The target is a DUF3291 domain-containing protein from an Acidobacteriota bacterium. Its site is a partly hydrophobic patch where a helical surface meets an exposed strand edge. The binder is a 67-residue minibinder. All structures and outcomes are computed, not measured: each effect comes from comparing the scores of predicted interfaces.

Target sequence: MPKPNKWKFFKDADEAREYVVLLSYLPLKKFRTIPKFLRATSKIEKQLSESQGLIGYSLHAELLKKKFWTLSVWEDRKSLGAFVSHLPHRQTMIDLAYAMSQTKFTDWAVKGSDVPPDWDGAKRHMASE

Starting binder sequence: SSFREEVEELEARLNRKPGYYGFMAYLALKRFRKGEGGLTDEDREILEEAKKNHPQFAKPLEKVLNQ

The starting design is the first running best. Its first helix ends against target T103 to F105, while its second helix covers the hydrophobic patch and reaches target D107.

## Candidate 1

Changing R to F at position 16 and F to H at position 23 is predicted to impair binding severely. Binder R16 originally hydrogen-bonds to the backbone of target T103, and binder F23 nestles among target L22, V84, M93 and F105. The variant has no reliable placement, and neither change can be blamed alone.

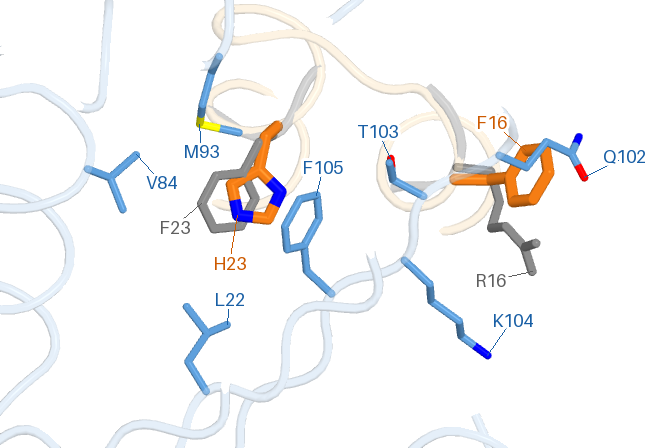
R to F at position 16 and F to H at position 23, overlaid on the earlier pose near target T103, V84 and F105, with old side chains gray, new ones orange and target residues blue. These views use one predicted model apiece and draw its polar contacts as dashes; the discussion ignores those that don't recur across predictions.

## Candidate 2

With Y to R at position 26, the modelled interaction gets weaker. The second-helix tyrosine hydrogen-bonds to target D107 and the backbone of target F105. Arginine substitutes a salt bridge to D107, and binder Y21 loses contact with target I94. A complementary charge is evidently not enough here.

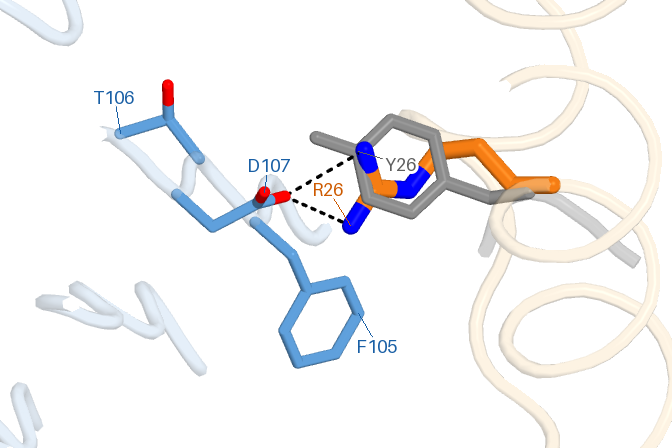
Y to R at position 26, beside target F105, T106 and D107.

## Candidate 3

F to L at position 3 leaves the score essentially unchanged. Neither side chain makes lasting contact with the target from this early part of the first helix, which probably explains the indifference.

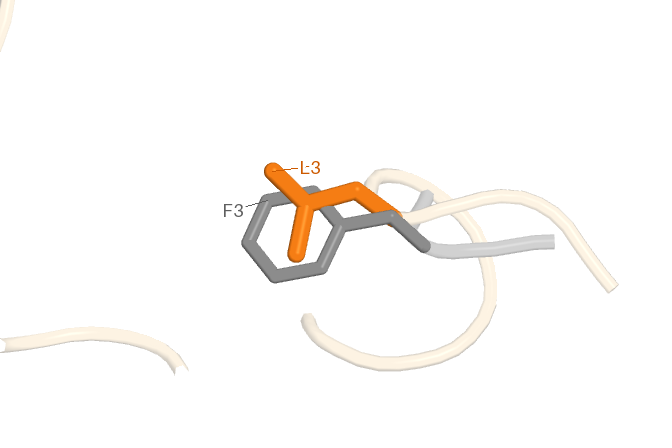
F to L at position 3, with no target residue near enough to draw.

## Candidate 4

F to Y at position 23 with Y to D at position 26 is far inferior by the score. The model cannot place this binder with confidence. A hydroxyl in the hydrophobic patch and a carboxylate near target D107 are both plausible liabilities, but their effects are not separated.

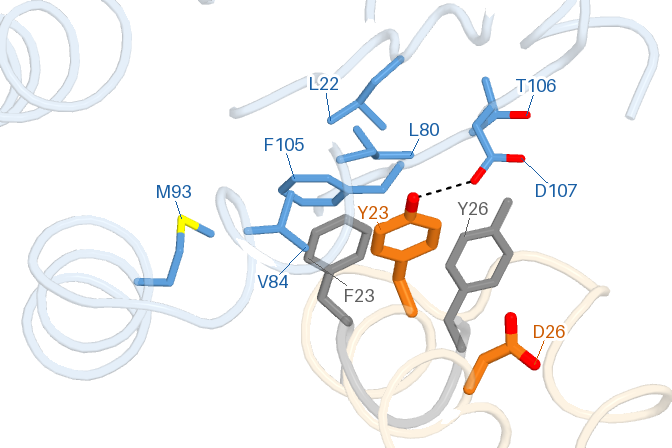
F to Y at position 23 and Y to D at position 26, with target L22, V84, F105 and D107.

## Candidate 5

K to D at position 17 is predicted to impair binding. The lysine, in the loop between the first two helices, only grazes target T103, and aspartate makes no persistent contact. Binder M24 and L27 gain packing on target S85 and V84, respectively, but binder R16 loses its backbone pairing with T103. Aspartate may unsettle the loop beside that pairing.

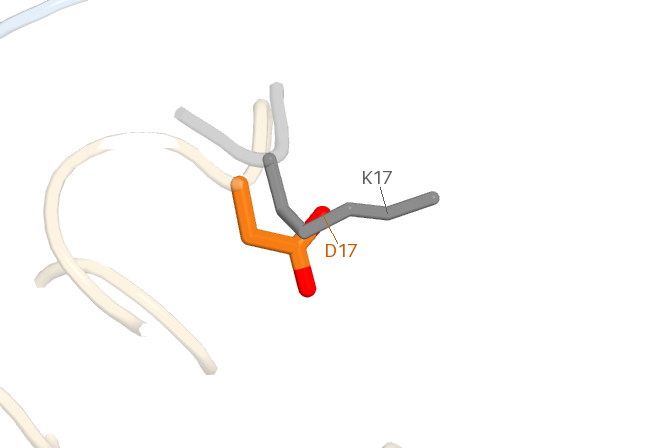
K to D at position 17, with no target residue within drawing range.

## Candidate 6

The modelled interaction weakens with Y to R at position 21. Both side chains rest on target I94, but the binder shifts. Binder Y20 gains hydrogen bonds to target H89 and the V84 backbone, while binder N15 and R16 lose contacts along the strand edge. The gains apparently do not cover that loss.

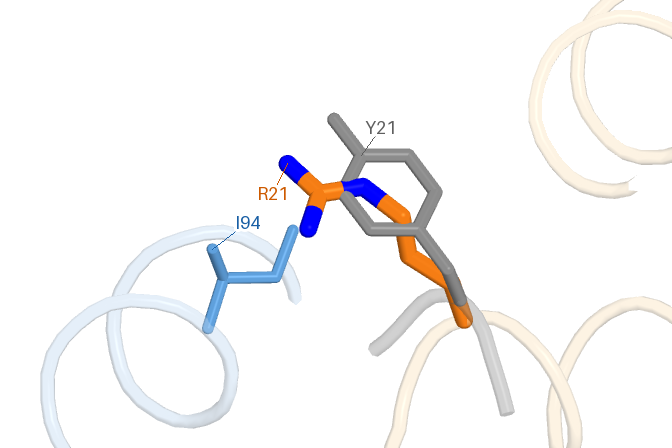
Y to R at position 21, next to target I94.

## Candidate 7

F to N at position 23 is predicted to impair binding greatly, and no dependable pose remains. This change isolates the ring that sits against target L22, V84, M93 and F105. A small polar amide probably neither fills that space nor suits its nonpolar lining.

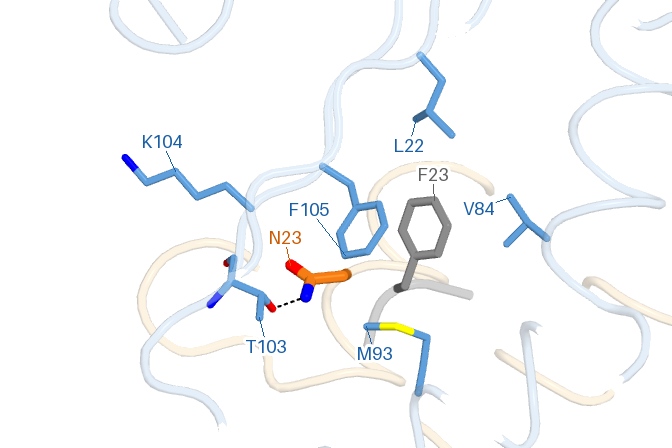
F to N at position 23, among target L22, V84, M93 and F105.

## Candidate 8

Y to F at position 26 together with K to A at position 30 makes the modelled interaction much weaker, leaving the placement uncertain. The pair removes the tyrosine hydroxyl and the lysine's salt bridge to target D107. Leaving that carboxylate without either partner may be the cause, though the individual costs are unknown.

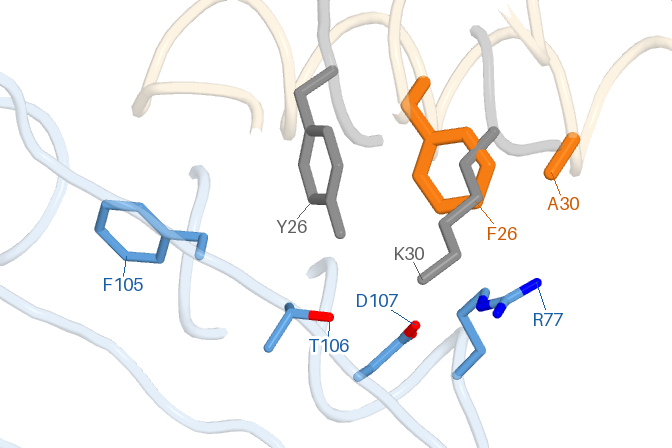
Y to F at position 26 and K to A at position 30, near target R77, F105 and D107.

## Candidate 9

Y to H at position 26 is superior by the score and enters the running best. Histidine only brushes target F105, giving up both tyrosine hydrogen bonds. Binder Y21 and F23 also lose packing on target I94 and L22, respectively. Binder R16 no longer lies near the like charge of target K104, but the contacts do not clearly explain the gain.

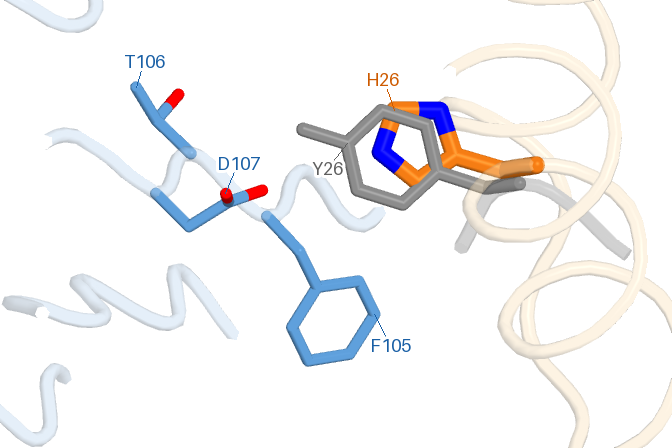
Y to H at position 26, alongside target F105, T106 and D107.

## Candidate 10

With R to N at position 16, the design is inferior by the score. Asparagine keeps the hydrogen bonds to the target T103 backbone and the packing on target Q102, but no longer lies against target K104. That lost reach may matter in this design.

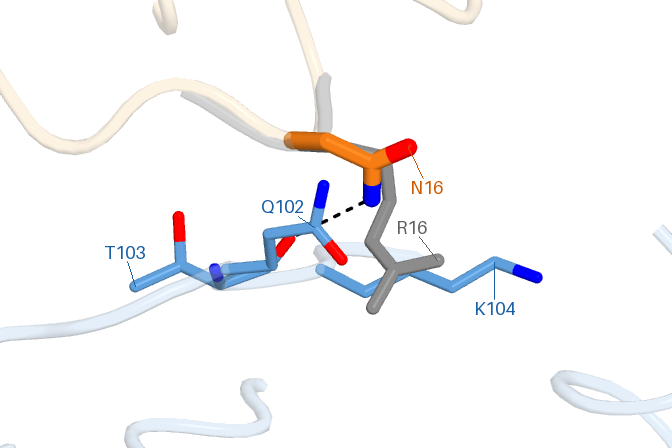
R to N at position 16, with target Q102, T103 and K104.

## Candidate 11

L to W at position 27 and K to R at position 30 are together predicted to improve binding greatly, and both are carried forward. Leucine scarcely reaches target D107, whereas tryptophan hydrogen-bonds to it and covers target L80, G81 and V84. An indole offers both a broad nonpolar face and an NH donor. Arginine keeps the D107 salt bridge, still near the positive target R77, but lacks lysine's hydrogen bond to the D107 backbone. The added packing is a plausible explanation, although neither change is tested alone.

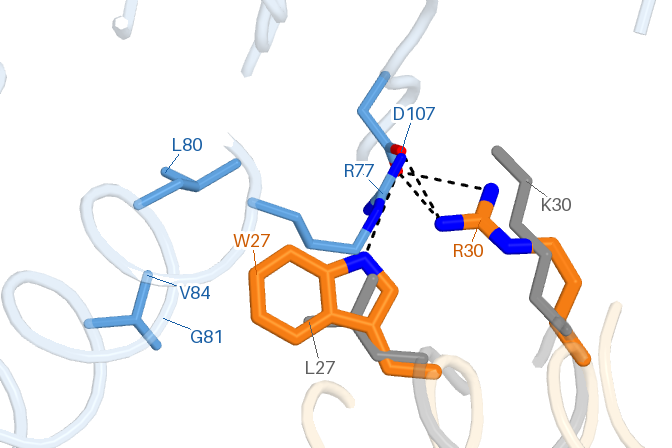
L to W at position 27 and K to R at position 30, with target R77, L80, G81, V84 and D107.

## Candidate 12

The modelled interaction gets far weaker with Y to N at position 20 and R to Y at position 30. Binder Y20 normally spans target V84, S85, R90, M93 and I94, and binder R30 pairs with target D107. With the broad ring and the charge both replaced, no credible pose emerges, and either loss could be responsible.

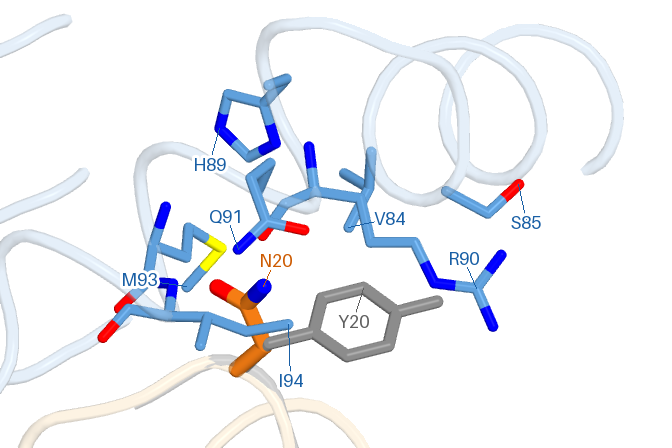
Y to N at position 20, superimposed on the earlier pose near target V84, S85, R90, M93 and I94.

## Candidate 13

R to N at position 16, now in a binder carrying W27 and R30, makes no appreciable difference to predicted binding. The hydrogen bonds to the target T103 backbone persist, while packing on target Q102 and K104 disappears. Stronger anchoring elsewhere may make that packing more dispensable than in candidate 10. The running best keeps R16.

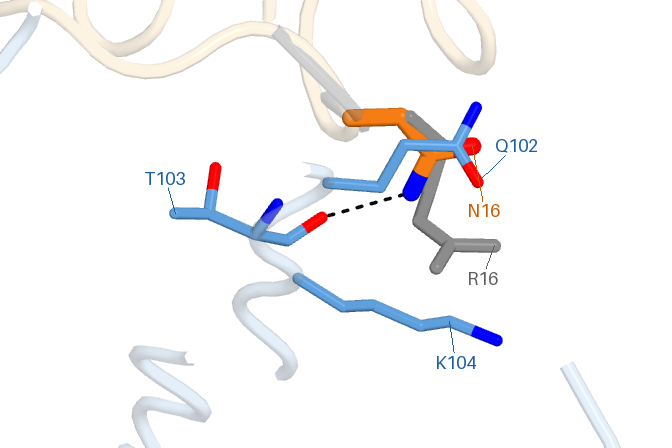
R to N at position 16, facing target Q102, T103 and K104.

## Candidate 14

With K to Q at position 17, the modelled interaction gets stronger, and the change joins the running best. Glutamine, like lysine, makes only glancing contact with target T103, so the contacts offer no explanation. Removing the positive charge is not sufficient in itself, since aspartate fares worse in candidate 5.

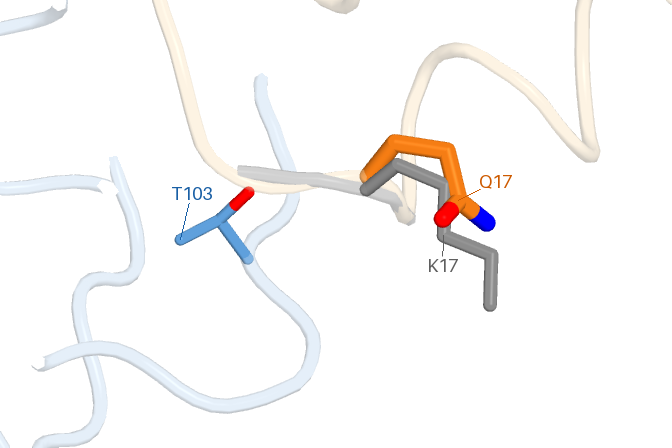
K to Q at position 17, close to target T103.

## Candidate 15

P to R at position 18 combined with F to Y at position 23 is far inferior by the score. The loop proline lies against target A97, M100 and S101, whereas arginine pairs its backbone with that of target F105 as the binder shifts. Tyrosine hydrogen-bonds to target D107 but leaves target M93. Binder N15 and R16 lose their bonds to the F105 and T103 backbones, respectively, suggesting that the pair pulls the binder out of register.

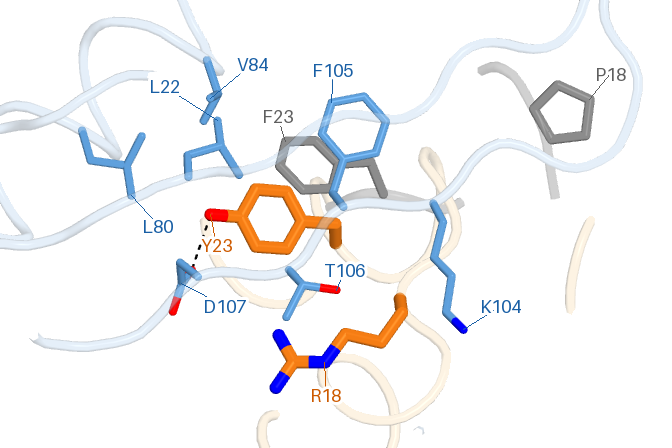
P to R at position 18 and F to Y at position 23, with target L22, V84, F105 and D107.

## Candidate 16

N to I at position 15 is predicted to impair binding sharply. Asparagine hydrogen-bonds to the backbone of target F105, which an isoleucine side chain cannot do; it merely skims target F105 and D107. The binder moves, and binder R16 loses its hold on target Q102 and T103 despite new packing elsewhere. The amide probably helps fix the alignment along the strand.

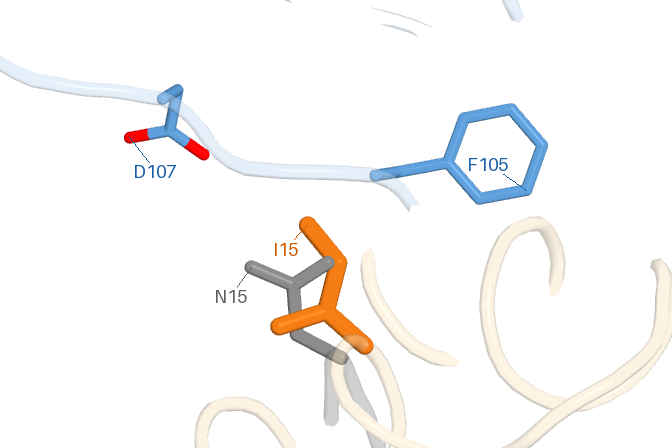
N to I at position 15 near target F105 and D107, with the old binder laid onto the new pose.

## The overall best and the target's preferences

Candidate 14 is the overall best, far superior to the start by the score and with a confidently predicted interface. It carries K to Q at position 17, Y to H at position 26, L to W at position 27 and K to R at position 30.

Final binder sequence: SSFREEVEELEARLNRQPGYYGFMAHWALRRFRKGEGGLTDEDREILEEAKKNHPQFAKPLEKVLNQ

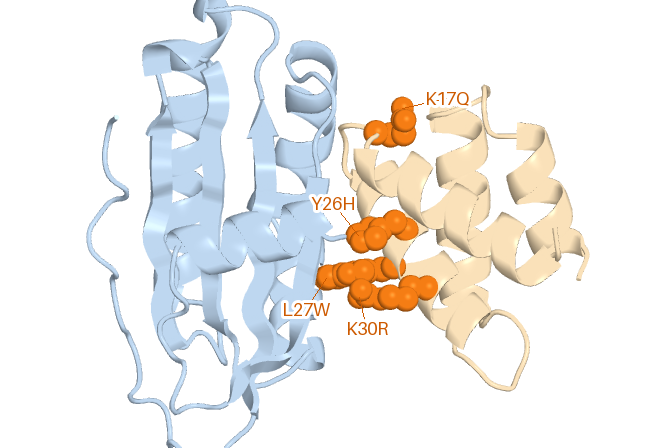
The final complex, with the target pale blue, the binder pale orange and side chains that differ from the start as orange spheres.

The predictions favor a binder that pairs aromatic packing with polar recognition of the strand edge. Binder F23 supplies a nonpolar ring for target L22, V84, M93 and F105, flanked by the broad rings of binder Y20 and W27 on the target's helical surface. Along the strand, the preferred arrangement has binder N15 bonding to the target F105 backbone and binder R16 pairing with target T103, where the backbone seems to matter more than the side chain. Binder P18 fits against target A97, M100 and S101, and target D107 is served by the donor of binder W27 and the charge of binder R30. The support for Y20, P18, W27 and R30 comes from contacts and paired changes only. Glutamine at binder position 17 and histidine at 26 are favored for unclear reasons.

The predictions disfavor more polar replacements at binder position 23, isoleucine at 15, aspartate at 17 and arginine at 21 or 26, as well as new contacts gained at the expense of alignment with the strand.